The target is the Transposase IS200-like domain-containing protein from Bacillaceae, possibly just one domain of it.

Target sequence: MSWRDDYKNQNYRSRRVLQIVNDHGDEMEIETISIKDHWHVIITICQEKHPFSEYLAEGIDHKSEKAAARKALKKLYQKAYPNQ

Starting minibinder: DRAREARRNVMRVMRPVAIAPLSDADRARAEALLSELLAVINRLKELGGRDRAEDRRLRAEGLRLAERIKAITQGLGDEEIRAVVDYLAEPPQ

Predicted structure:
């Protein structure tokens, strides 16, 4: 995809990485990228206790960083905390 | 601790692998190799240096995995891969 090439070549309007601890006590790394026509959010969890599970999810929205983040977080929580 | 940092660096490679312009086959292979590398690091952490022969074997396996990952990722995550390689190459205590 052309936006994937833009990411590889650092051809984006902005990129930020944040680390926060969520309500389950897991550290999330949140990468937010603004490419020409959309927001792309990628979130990872690296659990520090056995079984040391790892999760990744992404969300895209053409208008809103918050909407992209909410989509990514929803998918991530369904993977990491499926009975919540 | 050093294993925790190494695991975080592997996950930081996972992000560009998920979104970079790789073929589906290369992406799947890189993701599988990164998962194996996480398992190696987790095993090293659990081992805690108590078995020097197994520690050496695991570190060697991890270094081979990192080399294969680097061949796929085309420069993405090179700093993070280097940090993992440095961890794996440290002499046992």
């Amino acid at each position: 995809m052309s936006w994937r090439d833009d990411y590889k070549n650092q051809n984006y309007r902005s990129r930020r990485v944040l680390q926060i601890v969520n309500d389950h006590g897991d550290e999330m790394e949140i990468e937010t990228i603004s490419i020409k026509d959309h927001w792309h959010v990628i979130i990872t969890i690296c659990q520090e206790k056995h079984p040391f599970s790892e999760y990744l999810a992404e969300g895209i929205d053409h208008k809103s960083e918050k909407a992209a983040a909410r989509k990514a977080l929803k998918k991530l929580y369904q993977k990491a905390y499926p009975n919540q | 601790d050093r294993a925790r940092e190494a695991r975080r660096n592997v996950m930081r490679v996972m992000r560009p692998v998920a979104i970079a312009p790789l073929s589906d086959a290369d992406r799947a292979r890189a993701e599988a190799l990164l998962s194996e590398l996480l398992a190696v690091i987790n095993r090293l952490k659990e081992l805690g240096g108590r078995d020097r022969a197994e520690d050496r074997r695991l570190r060697a396996e991890g270094l081979r995995l990192a080399e294969r990952i680097k061949a796929i990722t085309q420069g993405l995550g090179d700093e993070e891969i280097r940090a993992v390689v440095d961890y794996l190459a440290e002499p046992p205590q």

All structures and binding outcomes here are computed predictions, and none has been measured in an assay.

The first variant is A25D, and computed binding stays about level. Position 25 lies in the binder's second helix and has no lasting contact with the target as either alanine or aspartate, so the added charge presumably has little to act on. Elsewhere, binder N42 picks up a hydrogen bond to target E54, with no evident benefit. The starting design remains the incumbent, meaning the best so far and the one each variant is built on and compared with.

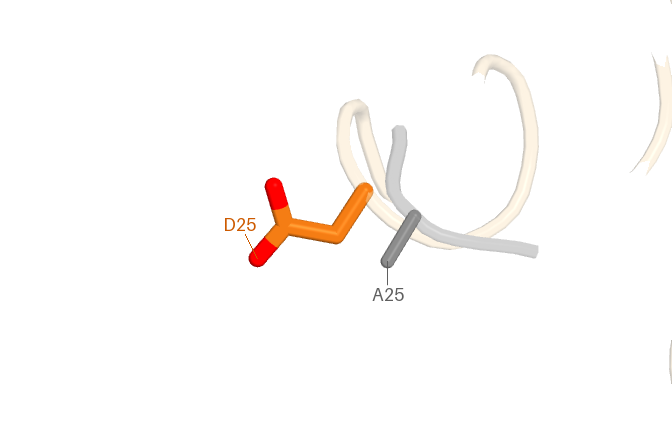
A25D, with no target residue near enough to draw; close-ups show the old side chain in gray, the new one in orange and target residues in blue. In every panel, a dashed line is a polar contact in that particular model; some don't hold up in repeat predictions, and the text doesn't count them.

D86R is predicted to be harmless, though no help either. It reverses a charge in the binder's fourth helix, but neither side chain reaches the target in any consistent way. The replacement is not kept.

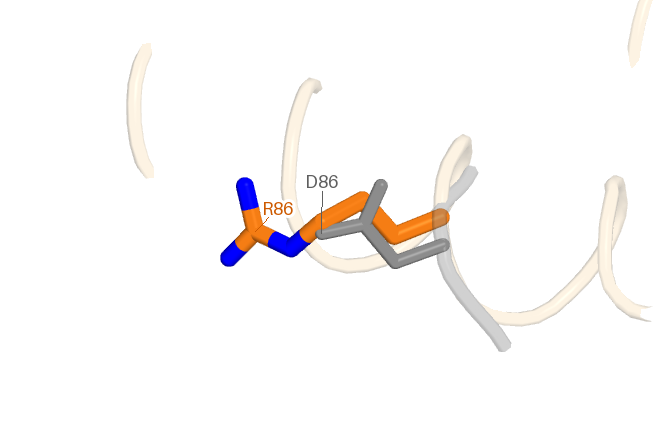
D86R, with no target residue close enough to be shown.

With R8H/R27S, computed binding goes down. Binder R8, in the first helix, forms salt bridges with target E27 and E48, which a shorter, mostly neutral histidine would struggle to reproduce. Binder R27, in the second helix, sits near the like charge of target R4. The variant cannot be placed on the target with confidence, so its new contacts are unknown. Losing the salt bridges is a plausible cause, but either replacement could be responsible.

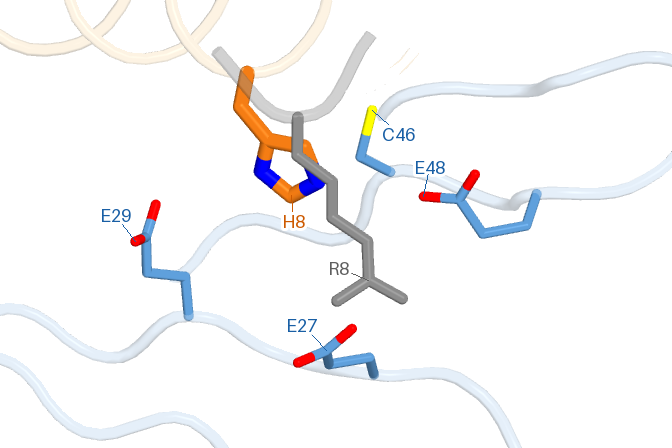
R8H, shown with target E27, E29, C46 and E48.

R4P/K45E is predicted to weaken binding greatly. In the incumbent, binder R4 lies against target E48 and pairs with its charge, while K45, in the second helix, only grazes target F52. Proline removes that salt bridge and may disturb the first helix, and glutamate brings negative charge toward an already acidic surface. No reliable binding arrangement emerges, and the two effects cannot be separated.

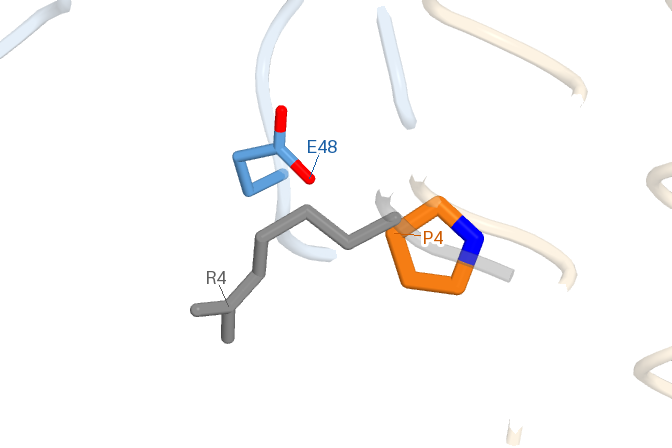
R4P, shown with target E48.

For N42D, the predicted effect is strongly negative. Binder N42, in the second helix, rests against target F52 and lies near target E54. Aspartate is almost the same shape, but it trades a hydrogen bond donor for a negative charge. Repulsion from E54 is a reasonable explanation, although the variant's placement is too uncertain to confirm it.

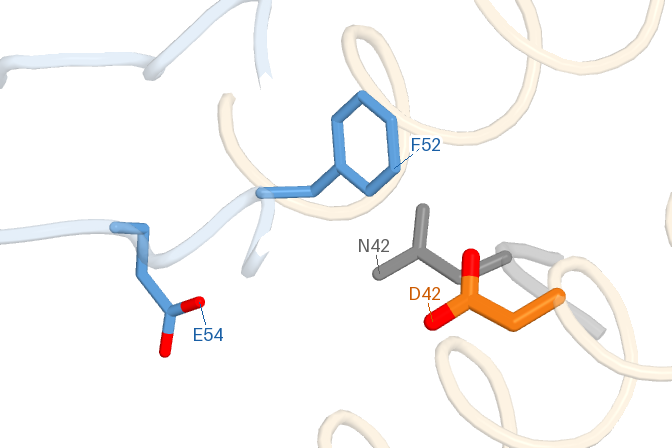
N42D, shown with target F52 and E54.

R7L brings a large predicted loss. Binder R7 does several jobs from the first helix: it packs against target C46 and F52, hydrogen bonds to the backbone of Q47 and F52, and forms a salt bridge with E54. Leucine could offer some packing but none of the polar interactions. The variant has no dependable docked structure, which suggests that this network helps anchor the binder.

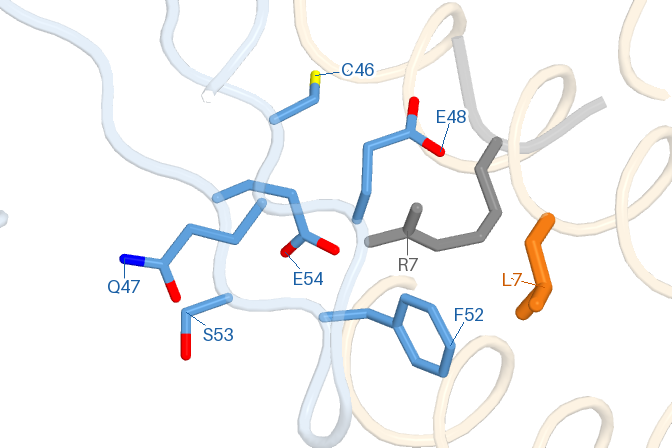
R7L, shown with target C46, Q47, E48, F52, S53 and E54.

Next comes A18V/R52P, and computed binding goes up sharply. Binder A18, near the end of the first helix, hydrogen bonds through its backbone to target R4. Valine keeps that bond and adds packing against target L56, a natural partner for a small branched hydrophobe. Position 52, in the binder's third helix, makes no regular target contact as arginine or proline. The hydrogen bond from binder N42 to target E54 also appears, as it did with A25D to no effect.

The new packing is the most visible explanation, but the proline could matter through the binder's own shape, and neither replacement is tested alone. Both are carried forward in the new incumbent.

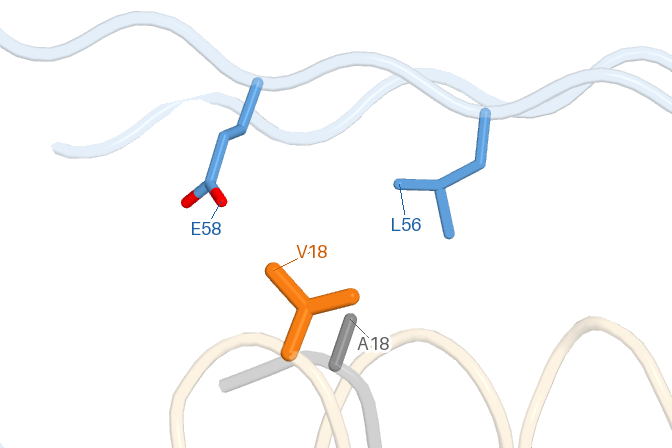
A18V, shown with target L56 and E58.

D86R, tried on this new background, leaves computed binding essentially unchanged. Position 86 still stays clear of the target with either charge, so the incumbent keeps its aspartate.

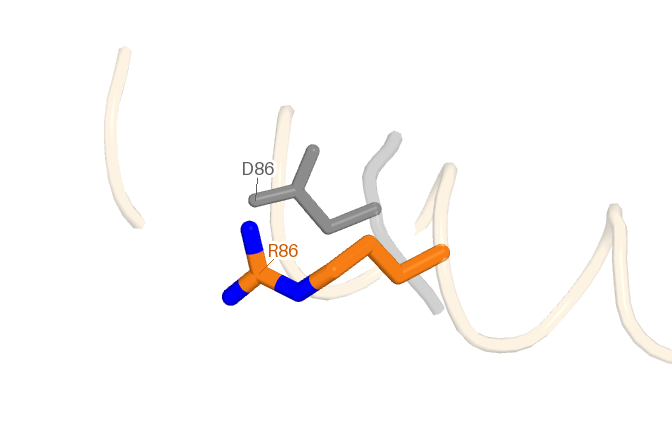
D86R on the updated binder, with no target residue within drawing range.

P16A yields a large predicted gain. In the incumbent, binder P16 only brushes target Y7, and alanine does the same. The contact changes lie elsewhere along the first helix: binder R7 gains packing against target C46, and binder R15 gains a hydrogen bond to target T44. Meanwhile, binder R8 gives up its salt bridge to target E48, and binder R12 stops packing against target E29.

This mixed exchange does not obviously account for so large a gain. Proline lacks the backbone NH that a helix uses for hydrogen bonding, so alanine may let this stretch settle into a better geometry. P16A joins the incumbent.

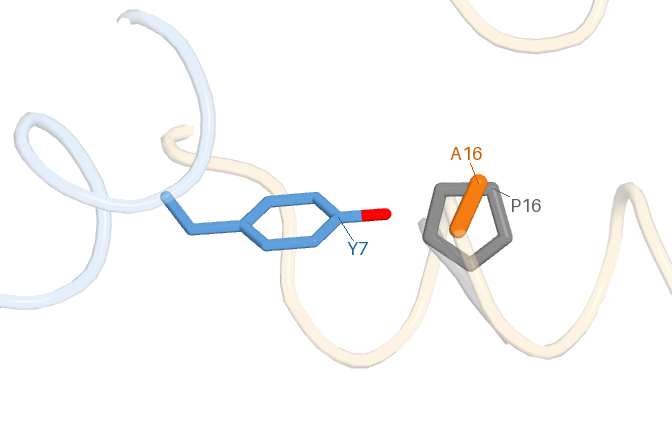
P16A, shown with target Y7.

A20V/R27I is predicted to be very harmful. Binder A20, in the loop after the first helix, has only a light touch on target R4, and valine packs against target Y7 instead. Isoleucine at binder position 27 removes the like-charge pairing with target R4 and makes no stable contact of its own. Both look attractive locally, yet binder V18 loses its backbone hydrogen bond to target R4. The end of the helix may have shifted, though it is unclear which replacement would cause that.

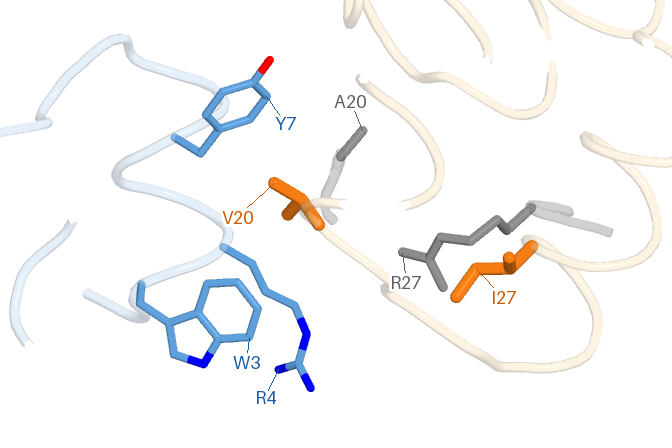
A20V and R27I, shown with target W3, R4 and Y7.

Computed binding drops steeply with A16L/L38R. Leucine at binder position 16 packs against target Y7, which alanine hardly reaches. Arginine at position 38, in the second helix, keeps the leucine's packing against target E54 and adds a salt bridge to it. Binder R12 also regains packing against target E29, but binder R7 loses its hydrogen bond to the backbone of target F52.

Since R7 also pairs with E54, a second arginine there might crowd it. The bulkier residue at position 16 could equally be at fault. Either way, added contacts do not guarantee a better prediction.

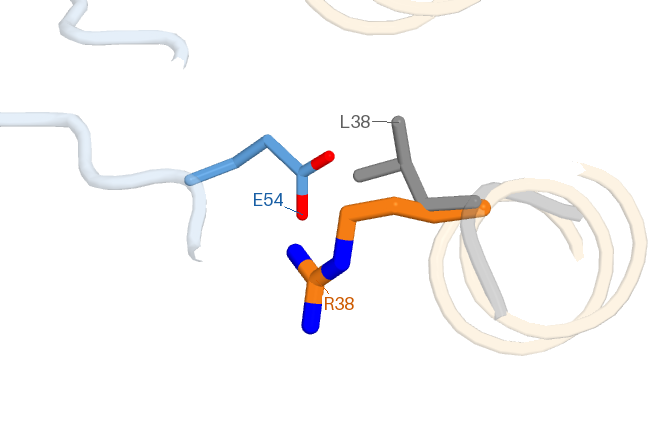
L38R, shown with target E54.

The predicted effect of R12Q is negative. Binder R12, in the first helix, forms a salt bridge with target E29, whereas neutral glutamine scarcely meets that residue. Binder R7 also loses its packing against target C46 and F52, and binder R15 its packing against target E31. A new backbone hydrogen bond from binder A20 to target R4 does not compensate. The charge pair seems to help seat the wider helix.

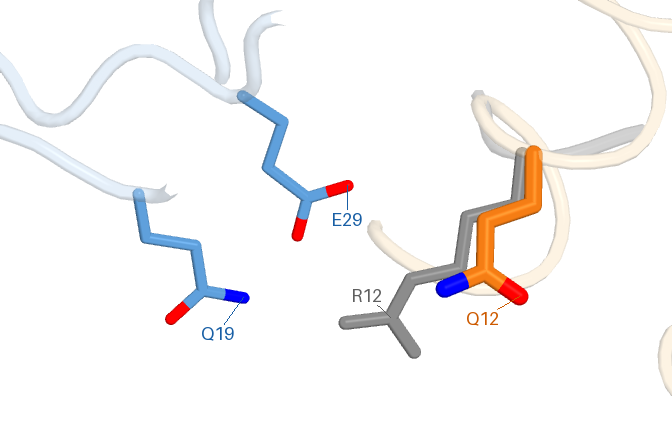
R12Q, shown with target Q19 and E29.

R7M/R8L is predicted to weaken binding severely. It removes binder R7's polar network around target Q47, F52 and E54, along with binder R8's salt bridge to target E27. Methionine and leucine can supply neither the charges nor the side-chain hydrogen bonds, and no trustworthy complex is obtained. The result agrees with R7L, but it cannot tell us how much R8 matters by itself.

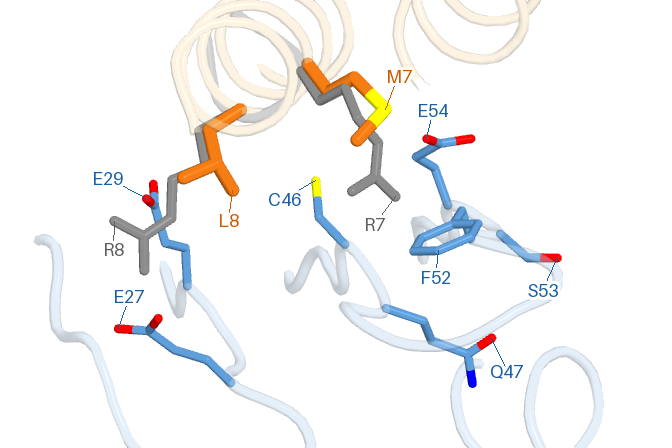
R7M and R8L laid onto the earlier design's pose, with target E27, E29, C46, Q47, F52, S53 and E54.

M11R/K45D produces a heavy predicted loss. In the incumbent, binder M11 extends from the first helix to pack against target T44, C46, E54 and L56, and binder K45 lies against target F52. Arginine may be too large and polar for the methionine's site, even with a glutamate nearby. Aspartate at position 45 is shorter than lysine and opposite in charge. The variant's position on the target is unresolved, so both explanations remain guesses.

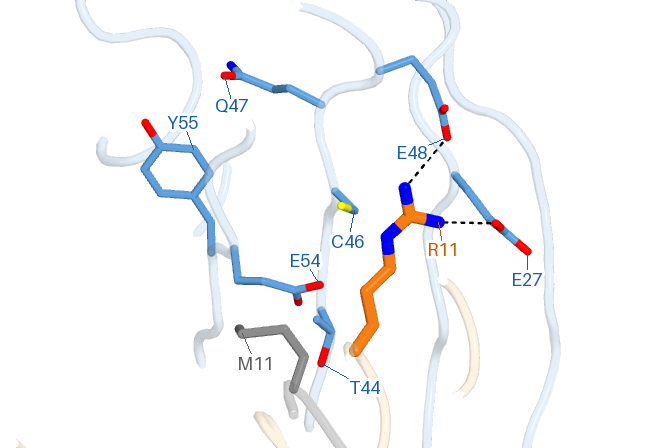
M11R, shown with target E27, T44, C46, Q47, E48, E54 and Y55.

With R12M, computed binding goes down a long way. Like glutamine, methionine makes only glancing contact with target E29 and cannot form the salt bridge. Binder R8 now pairs with E29, without rescuing the variant, and binder R15 again loses its packing against target E31. Both neutral replacements point to a need for positive charge at position 12. Methionine may fare worse because it is also nonpolar beside a carboxylate.

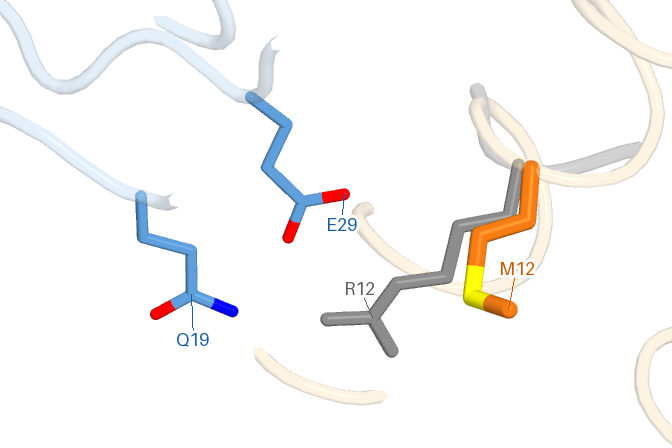
R12M, shown with target Q19 and E29.

R27Y has a strongly negative predicted effect. It ends the like-charge pairing between binder R27 and target R4, but tyrosine finds no steady partner on the target. Binder I19 gains packing against target I33 while losing its packing against W3 and its backbone hydrogen bond to target R4. Binder R15 also comes away from its packing against target E31.

As with A20V/R27I, a backbone bond to target R4 disappears when R27 is replaced. The arginine may support the shape of this part of the binder, although the contacts do not show how. An apparent charge repulsion is therefore not necessarily a useful thing to remove.

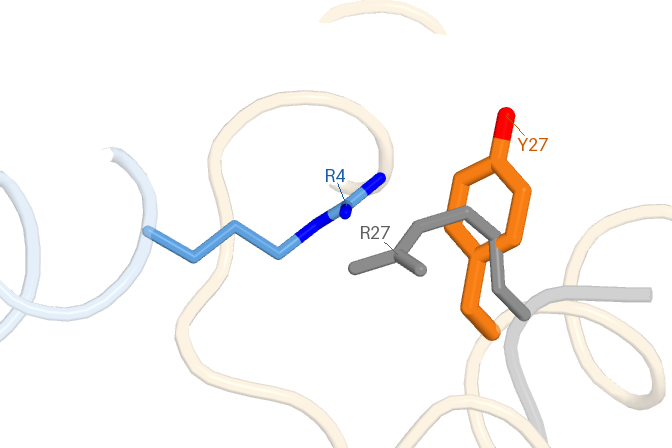
R27Y, shown with target R4.

R15Y is predicted to be markedly harmful. Binder R15, in the first helix, forms salt bridges with target E29 and E31, packs against E31, I42 and T44, and hydrogen bonds to T44. Tyrosine preserves a fair amount of this, with hydrogen bonds to target E29 and T44 and packing against E29, I42, T44 and L56. It cannot form the salt bridges, however, and it leaves E31 unengaged.

Elsewhere, binder R12 gains packing against target E29 and binder R7 loses it against target C46. The likeliest reading is that aromatic packing is a poor substitute for a positive charge between these glutamates.

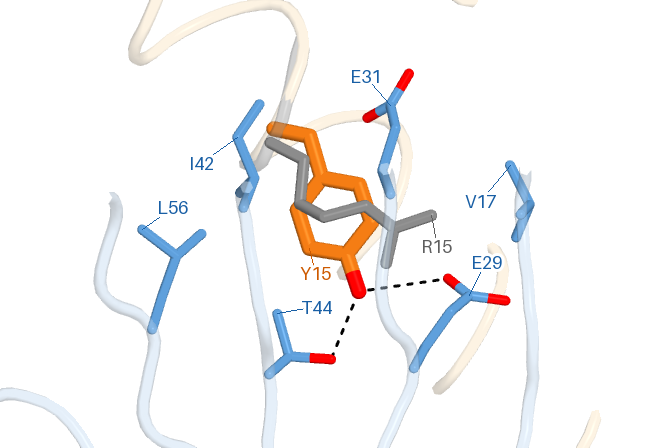
R15Y, shown with target V17, E29, E31, I42, T44 and L56.

M11Q comes out as a predicted loss. Glutamine is close to methionine in length, retains packing against target T44 and C46, and adds a hydrogen bond to the backbone of target I45. It loses the packing against target E54 and L56. This site appears to value broad nonpolar coverage more than an extra polar bond.

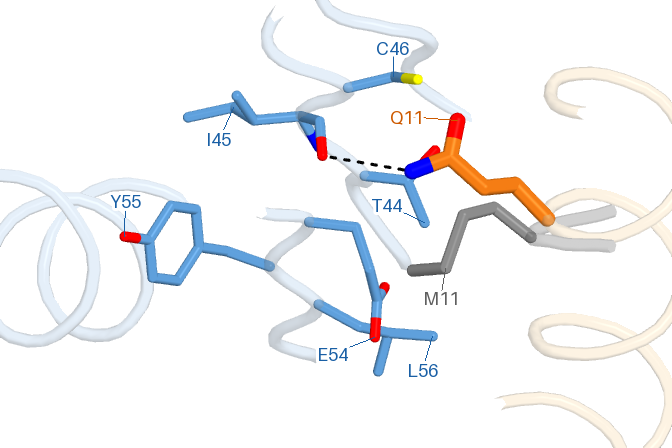
M11Q, shown with target T44, I45, C46, E54, Y55 and L56.

Under M11V/N42Q, computed binding falls substantially. Valine at binder position 11 still touches target T44 and E54 but no longer reaches C46 or L56. In the incumbent, binder N42 hydrogen bonds to target E54 and the backbone of F52, while the longer glutamine only packs against F52.

Other bonds go too: binder R7 loses its hydrogen bond to the backbone of target Q47, and binder R15 its bond to target T44. Binder M14 stops packing against target L56, although binder V18 gains contact with target E58. Side-chain length plausibly matters at both replaced positions, but their shares of the loss are unknown.

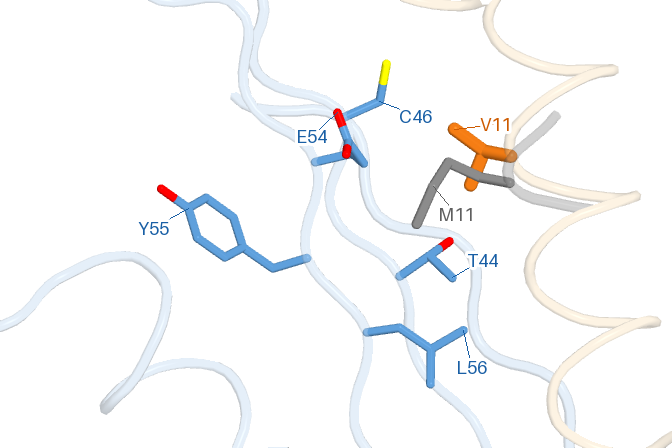
M11V, shown with target T44, C46, E54, Y55 and L56.

The best design overall is the starting binder with P16A/A18V/R52P. It is predicted to bind much more strongly than the start, and its interface is modelled with confidence.

Final sequence: DRAREARRNVMRVMRAVVIAPLSDADRARAEALLSELLAVINRLKELGGRDPAEDRRLRAEGLRLAERIKAITQGLGDEEIRAVVDYLAEPPQ

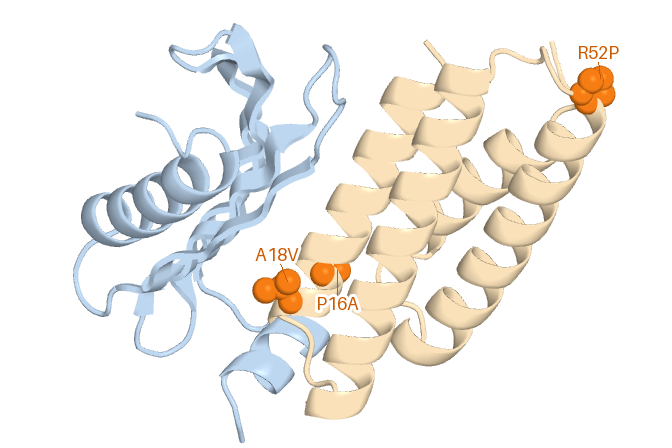
The whole final complex, with the target in pale blue, the binder in pale orange and the side chains that differ from the start as orange spheres.

For this target, the predictions favor a binder helix that presents arginines to the acidic strands and the neighboring loop. Binder R7, R12 and R15 have the clearest support, since replacing any one of them alone lowers computed binding. R7 engages target E54 and the backbone of Q47 and F52, R12 pairs with E29, and R15 spans E29 and E31. Binder R4 and R8 add salt bridges around target E27 and E48, though they were only replaced alongside other residues.

Among those charges, the predictions favor nonpolar side chains of the right reach. Binder M11 covers target T44, C46, E54 and L56, with M14 and V18 also meeting L56. Binder I19 packs against target W3, Y7 and I42, and P21 against target R4, D5 and K8. The backbone at binder positions 18 and 19 should stay hydrogen bonded to target R4. Alanine is preferred to proline at position 16, while P52 comes with V18 and has no separately established benefit.

On the binder's second helix, the favored residues are a short, neutral N42 beside target F52 and E54, with L38 and K45 alongside and R27 retained despite its like-charged neighbor. The predictions argue against neutralizing the key arginines, making position 11 polar, or putting an acid at position 42. More tentatively, because these come from paired replacements, they also disfavor acids at 45, a short side chain at 11, extra bulk at 16 or 20, and arginine at 38. The charge changes tried at positions 25 and 86, away from the interface, make little predicted difference.